# Substitutions in a minibinder against a DinB superfamily protein

The target was a DinB superfamily protein from Planctomycetia.

Target sequence: MSQRLRDALDSLRFARAYSLPLIDSFAPDEWFTMPPGGVTHLAWQVGHLAMAQYRMCIERVRGVRPEDAELIAPDVLALFVRESVPDPDPGRYPNPAELRAVLDRVNERVLADLADWPDADLDGPPAMTSHKYAKTKLECVRWCAAHEMLHAGQIGLLRRMLGRPALW

Starting binder: NIKKKLKKILKKAFKIGKKLIKAKAKDKKDSKNKKELKKLEKELKKLIKELKKIYKDDGDDDGEDLYSIVLNYLKELLAYIKDN

A model of the two together, with the target as the first chain:
């Protein structure tokens, strides 16, 4: 494993280590609660993180495989697109345990797949669609870590807006 | 209305993906299997054509909108068939 790949994977691990205490601080019945004037809830944030990591670190690195539906189903991907409006009705979504499991297994698969990834291929363009912030496969992986930190900030703010003290 | 059409195309693509897994598990030289793979390819091309008729002014090149997700999923399934 090259140093730059190791550094990118360490960034993914750091971002997840940062976000999980925030996520795990919510009780399951709080996952769909939106603060007054709110535009998000935890269930959407978790699903969006899983969708984004699949798209940045699997799809853009190696392309889609039909078997990926067992990592994250296409209808789950569609629930958490950037322009979707979080719905407070829990019946619109997988339950919190299912969302947590998707988040975990996508991350586990990403770390396993990239551990052996050829360093020279990381300079190549994303497998299918380029991204405005990431023009190489390596940049896609790096952006995914940054994106998770951005959402960790939103989750922290959400937690405070629901009347919880800051964790850090 | 547009989001409903996009979700419907995605459901059809998911069903095609399941059939593709089964077809890829079979002998590539089997004439019945070759016929199934060609059928799936034709269905994917039809869905891409249908998708392109849908209004696509969601305008963002980050690729995380529903239209982009559906389009990429279809294109990548089509590439997956051709890659073998």
């Amino acid at each position: 494993m090259s140093q730059r790949l190791r550094d990118a994977l360490d960034s993914l691990r750091f971002a997840r280590a940062y976000s999980l205490p925030l996520i795990d601080s919510f009780a399951p019945d709080e996952w769909f609660t939106m603060p007054p004037g709110g535009v998000t809830h935890l269930a959407w944030q978790v699903g969006h993180l899983a969708m984004a990591q699949y798209r940045m670190c699997i799809e853009r690195v190696r392309g889609v495989r039909p078997e990926d539906a067992e990592l994250i189903a296409p209808d789950v991907l569609a629930l958490f697109v950037r322009e979707s409006v979080p719905d407070p009705d829990p019946g619109r979504y997988p339950n919190p345990a299912e969302l947590r499991a998707v988040l975990d297994r996508v991350n586990e698969r990403v770390l396993a797949d990239l551990a052996d990834w050829p360093d020279a291929d990381l300079d190549g363009p994303p497998a299918m669609t380029s991204h405005k912030y990431a023009k190489t496969k390596l940049e896609c992986v790096r952006w995914c870590a940054a994106h998770e930190m951005l959402h960790a900030g939103q989750i922290g703010l959400l937690r405070r807006m629901l009347g919880r003290p800051a964790l850090w | 209305n547009i989001k409903k059409k996009l979700k419907k195309i995605l459901k059809k693509a998911f069903k095609i993906g399941k059939k593709l897994i089964k077809a890829k598990a079979k002998d590539k030289k089997d004439s019945k299997n070759k016929k199934e793979l060609k059928k799936l390819e034709k269905e994917l091309k039809k869905l891409i054509k249908e998708l392109k008729k849908i209004y696509k002014d969601d305008g963002d090149d980050d690729g995380e909108d529903l239209y982009s997700i559906v389009l990429n999923y279809l294109k990548e399934l089509l590439a997956y068939i051709k890659d073998n």

All structures and binding outcomes here were predicted computationally, not measured.

1. The binder bearing L20E and I69M was predicted to bind less well than the starting design, which remained the reference. Binder I69, on helix 3, had rested against target R55, while binder L20 had no stable contact. The variant could not be placed reliably, leaving the responsible substitution unclear.

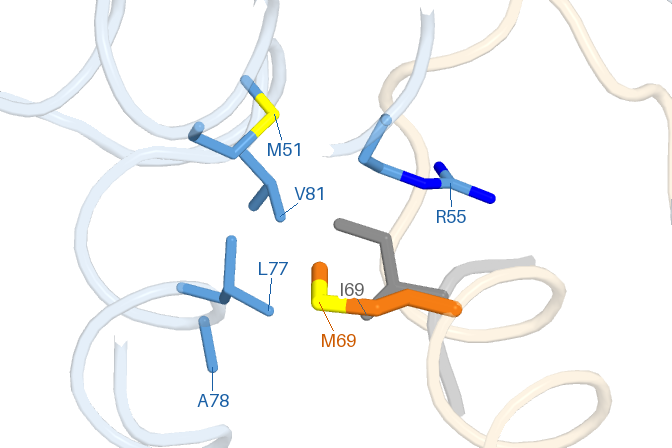
Binder I69M near target R55, L77 and A78, with the old side chain gray, the new one orange and target residues blue. Throughout, dashed lines are the polar contacts of just the one model drawn; the discussion ignores those that don't recur across predictions.

2. With I21V, D60S and N72D, predicted affinity fell below the reference's. Binder I21 had touched target P66, binder D60 had paired with target K132, and binder N72 had hydrogen-bonded to target T129. No convincing binding mode emerged, and disturbing any of these contacts could have contributed.

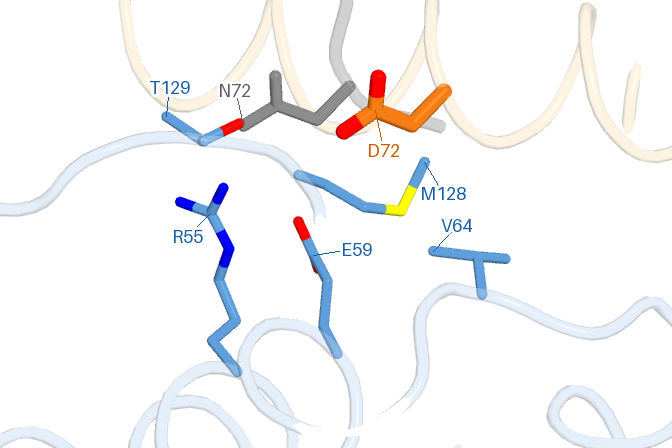
Binder N72D beside target E59, M128 and T129.

3. The computed affinity conferred by G17V, I21M and E64K trailed the reference's, and the binder's placement became uncertain. Binder E64 had formed salt bridges with target R55 and R60, so lysine plausibly turned attraction into repulsion. Added bulk at binder position 17, or altered packing of position 21 against target P66, may also have mattered.

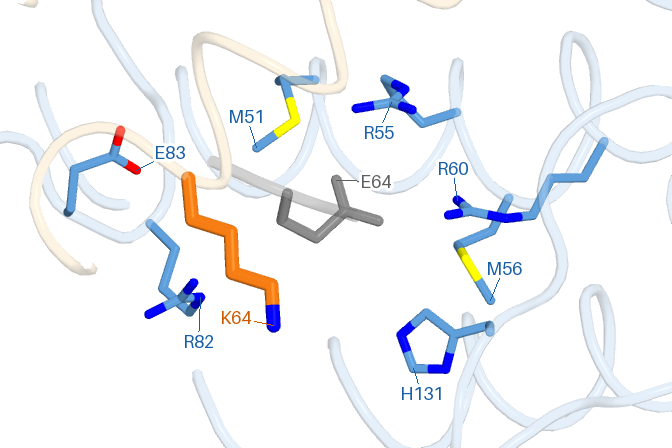
Binder E64K, overlaid on the earlier pose, near target R55, R60 and R82.

4. Engineering in E76R made the binder a looser predicted partner than the reference. Binder E76 had lain against target V64, whereas the variant found no dependable pose. A longer, positive side chain may have fitted poorly beside that valine and target R65.

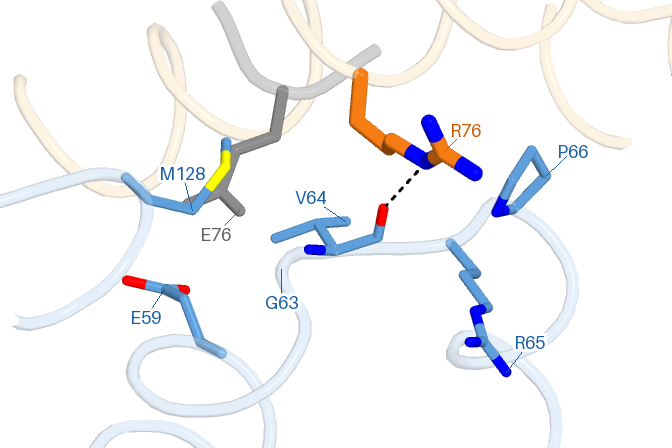
Binder E76R beside target V64, R65 and P66.

5. Once L51A and G63N were made, the binder was predicted to grip more tightly, and it became the reference. Binder position 51, on helix 2, had no lasting target contact either way. In the binder's loop, G63 had made a backbone hydrogen bond to target R55, while N63 only grazed target E83. The salt bridge to target R82 passed from binder D62 to D65. The loop may have settled more favorably, though neither substitution was tested alone.

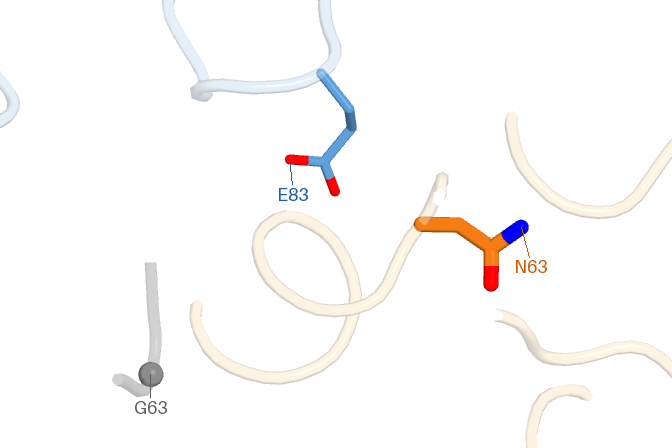
Binder G63N near target E83, with the old binder overlaid on the new pose.

6. The binder bearing F14M, K24M and S68E was predicted to stick far better than the reference and replaced it. On binder helix 1, M14 kept phenylalanine's contact with target P74 and added target D75, while position 24 made no steady contact. Binder E68 turned serine's hydrogen bond with target R55 into a salt bridge and also met target T129. Binder L10 reached target D75, and binder E76 reached target R65 and P66. Charge pairing and methionine's flexibility could both have helped.

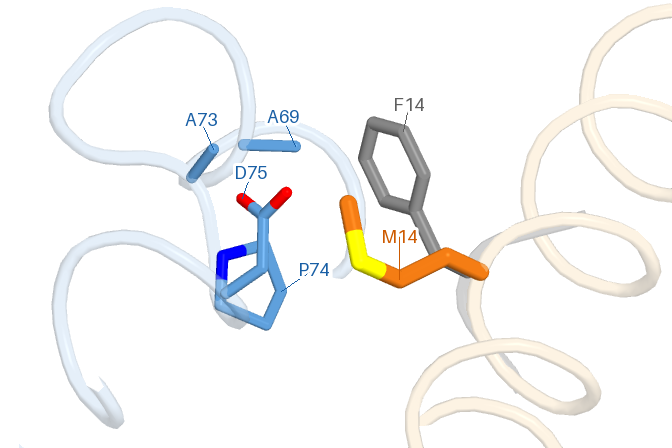
Binder F14M beside target P74 and D75.

7. When the binder carried D62S and L66F, its modelled affinity fell, so the reference stood. Binder position 62 still just brushed target E83. Binder F66 kept leucine's packing against target A78 and gained a backbone hydrogen bond to target E83, while binder E64 lost its own. The rigid ring may have fitted awkwardly, but the contacts gave no clear explanation.

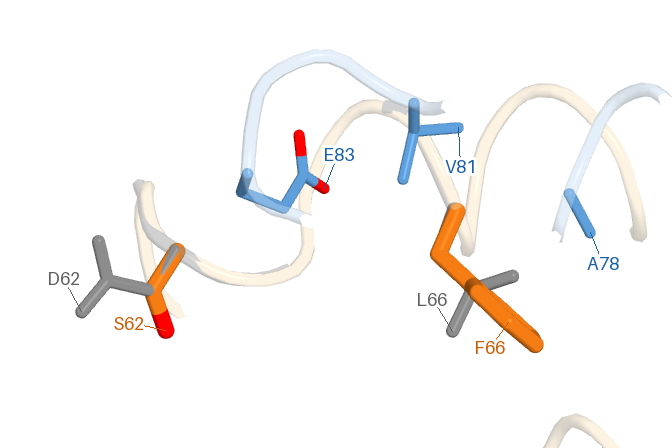
Binder L66F and D62S near target A78, V81 and E83.

8. The predicted affinity conferred by Y73W trailed the reference's by a wide margin. Binder Y73, on helix 3, had sat against target P74. Tryptophan touched target V64, R65, P66 and A69 as well, but the binder shifted. The larger ring probably could not fit without displacing the rest of the interface.

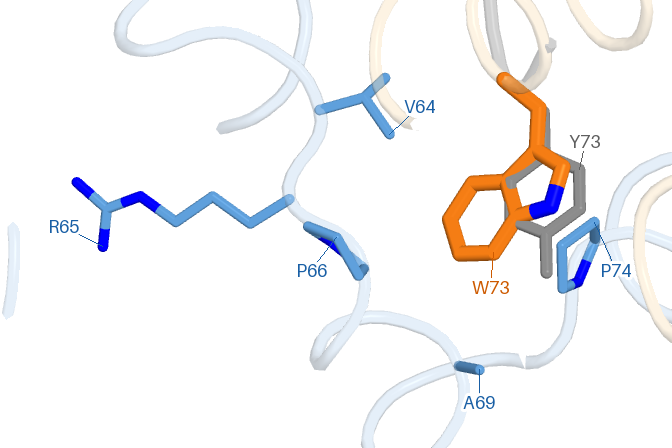
Binder Y73W among target V64, R65, P66, A69 and P74.

9. With M14F, D65E and Y80P engineered in, the binder was a far looser predicted partner than the reference and had no reliable pose. Binder D65 had bridged to target R55 and R82 and nestled against target V81 and E83, an arrangement the longer glutamate might have spoiled. Proline could have distorted helix 3 where binder Y80 met target P66, and M14F removed the methionine that had reached target D75.

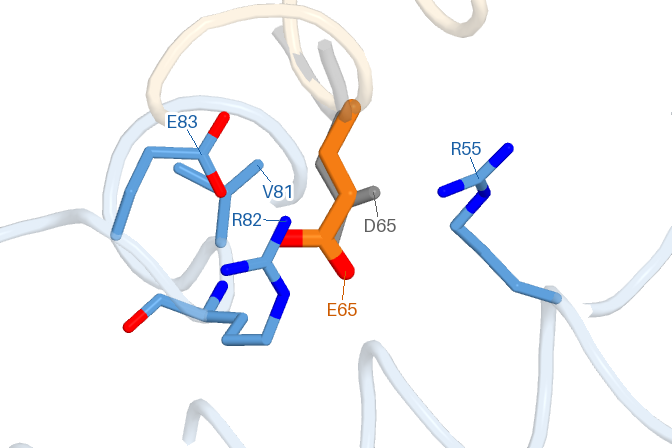
Binder D65E, overlaid on the earlier pose, near target R55, V81, R82 and E83.

10. After D62K and L66R, the binder was expected to grip about as tightly as the reference, which was retained. Binder position 62 still skimmed target E83, and binder R66 exchanged packing against target A78 for a hydrogen bond to its backbone. Binder E76 lost contact with target R65 and P66. Binder E64 again lost its backbone bond to target E83, suggesting that this loss alone did not explain design 7.

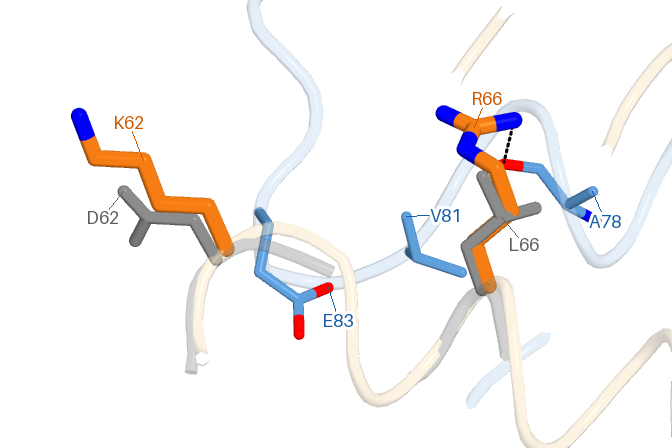
Binder L66R and D62K near target A78, V81 and E83.

11. The binder bearing M14I, D65A and L77F was computed to bind far worse than the reference. Binder A65 kept the backbone bond to target E83 but could not form salt bridges with target R55 and R82. Binder I14 lost target D75, and binder L66 left target A78. Binder F77 added target V64 to its contact with P66, and neighboring packing grew, apparently too little to compensate. Losing the aspartate's charge was a plausible cause, though it was not isolated.

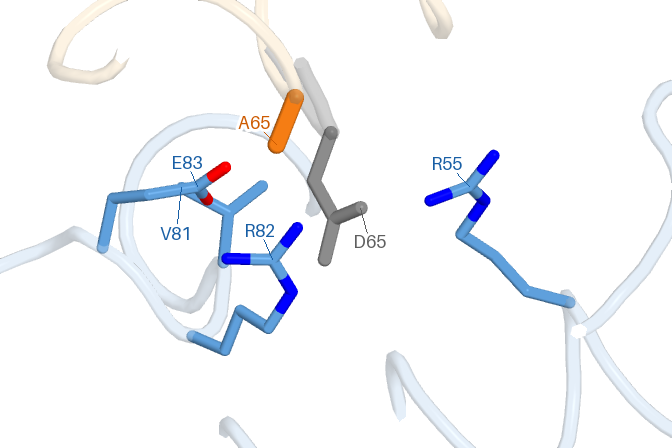
Binder D65A beside target R55, V81, R82 and E83.

12. With E76G, predicted affinity rose sharply, and this design became the reference. Binder E76 had pressed against target V64, R65 and P66, whereas glycine scarcely reached target V64 and M128. Binder L20 and I21 now met target P66, and binder N72 met target E59, although binder D65 lost its bridge to target R55. Together with E76R, this suggested that a long side chain here kept the helices from seating closely.

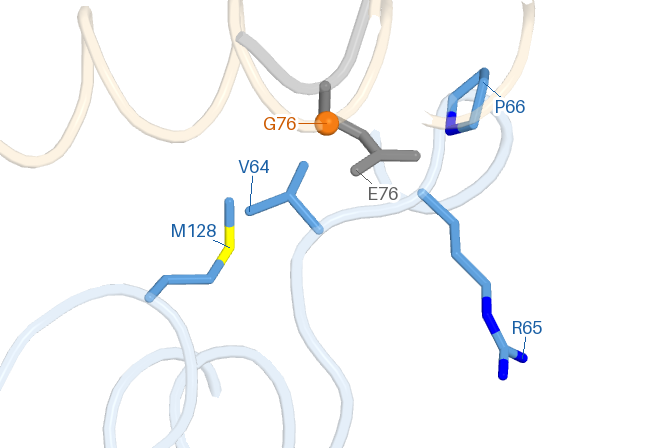
Binder E76G beside target V64, R65, P66 and M128.

13. The modelled affinity conferred by I21L, N33T and Y80G roughly equalled the reference's, and none was kept. Binder L21 added target E67 to the existing contact with target P66, while binder G80 gave up most of tyrosine's contact with that proline. Binder position 33 had no persistent contact. The changes either offset one another or mattered little.

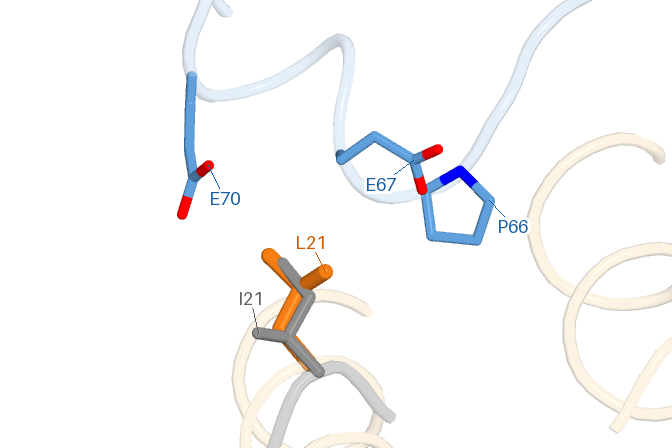
Binder I21L near target P66, E67 and E70.

14. Introducing I21L and A23V left the binder an essentially unchanged partner in the prediction, and the reference stayed. Binder L21 again reached target E67 as well as P66, while binder position 23 engaged nothing consistently. Leucine and isoleucine seemed interchangeable here.

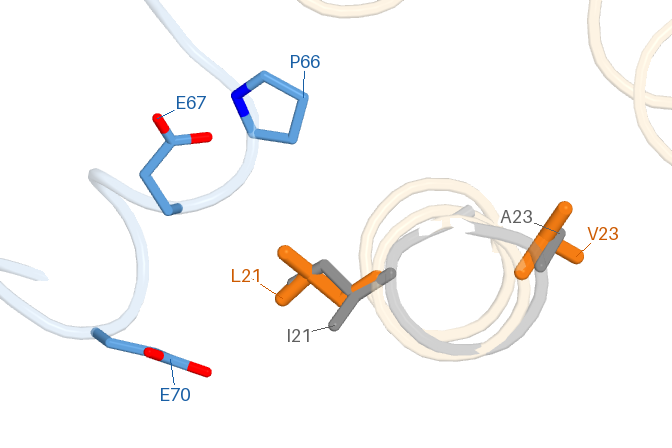
Binder I21L and A23V with target P66, E67 and E70.

15. Once N1S and Y80G were made, the predicted grip was about as tight as the reference's, and neither was adopted. Binder position 1 made no stable contact, and G80 again only brushed target P66. Binder I21 gained target E67, and binder D65 recovered its bridge to target R55. The tyrosine ring thus appeared dispensable.

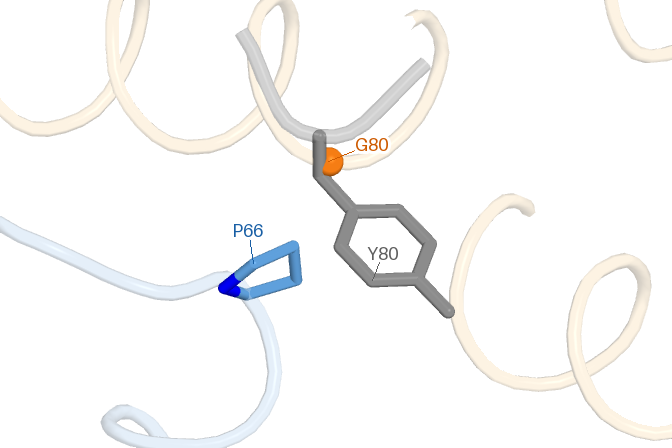
Binder Y80G beside target P66.

16. The binder bearing K7L, A25K and L37F was predicted to stick about as well as the reference, which was kept. Binder L7 made a glancing contact with target A78 that lysine had lacked, while binder positions 25 and 37 remained without steady contacts. All were probably too peripheral to matter.

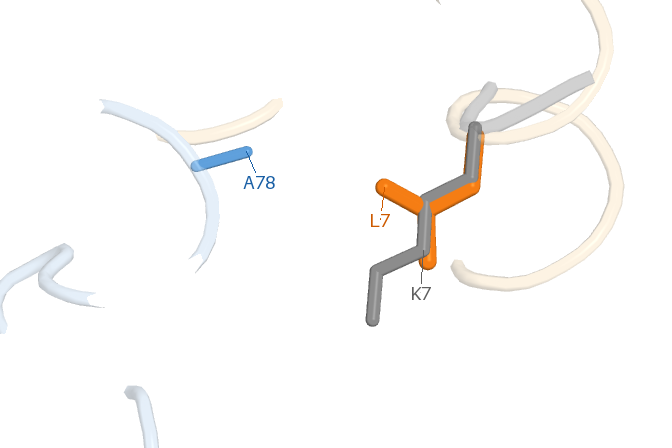
Binder K7L near target A78.

Design 12 was the best overall, predicted to bind far better than the start, with a confidently modelled interface. It carried F14M, K24M, L51A, G63N, S68E and E76G.

Final binder: NIKKKLKKILKKAMKIGKKLIKAMAKDKKDSKNKKELKKLEKELKKLIKEAKKIYKDDGDDDNEDLYEIVLNYLKGLLAYIKDN

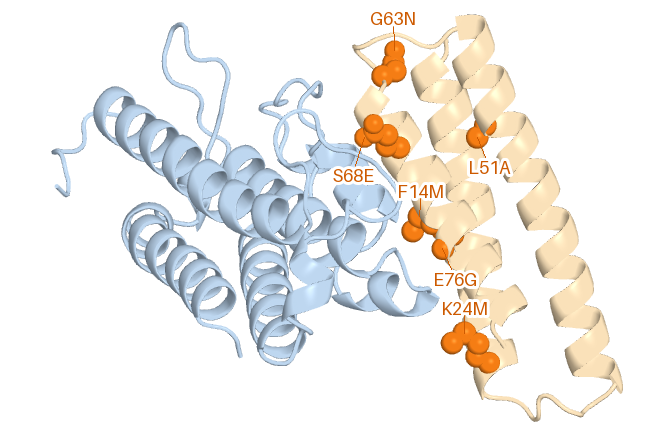
The final complex, with the target pale blue, the binder pale orange and side chains that differ from the start as orange spheres.

The predictions favored hydrophobic cover for two target prolines: binder L10, M14 and Y73 over P74, and binder L20, I21, M24 and L77 around P66, where binder Y80 seemed optional. They also favored acidic residues facing the target's arginines, with binder D65 against R82 and binder E68 against R55, although neither position was varied alone. Helix 3 completed the interface with aliphatic L66 on target A78, aliphatic I69 on target R55 and L77, polar N72 bonding to target E59 and T129, and backbone bonds from positions 64 and 65 to target E83.

The clearest preference was for limited bulk along that helix: glycine over glutamate or arginine at binder position 76, and tyrosine over tryptophan at 73. Less certainly, since these came in combinations, the predictions argued against reversing the charge at binder position 64, replacing aspartate at 65, or placing phenylalanine at 66 or proline at 80.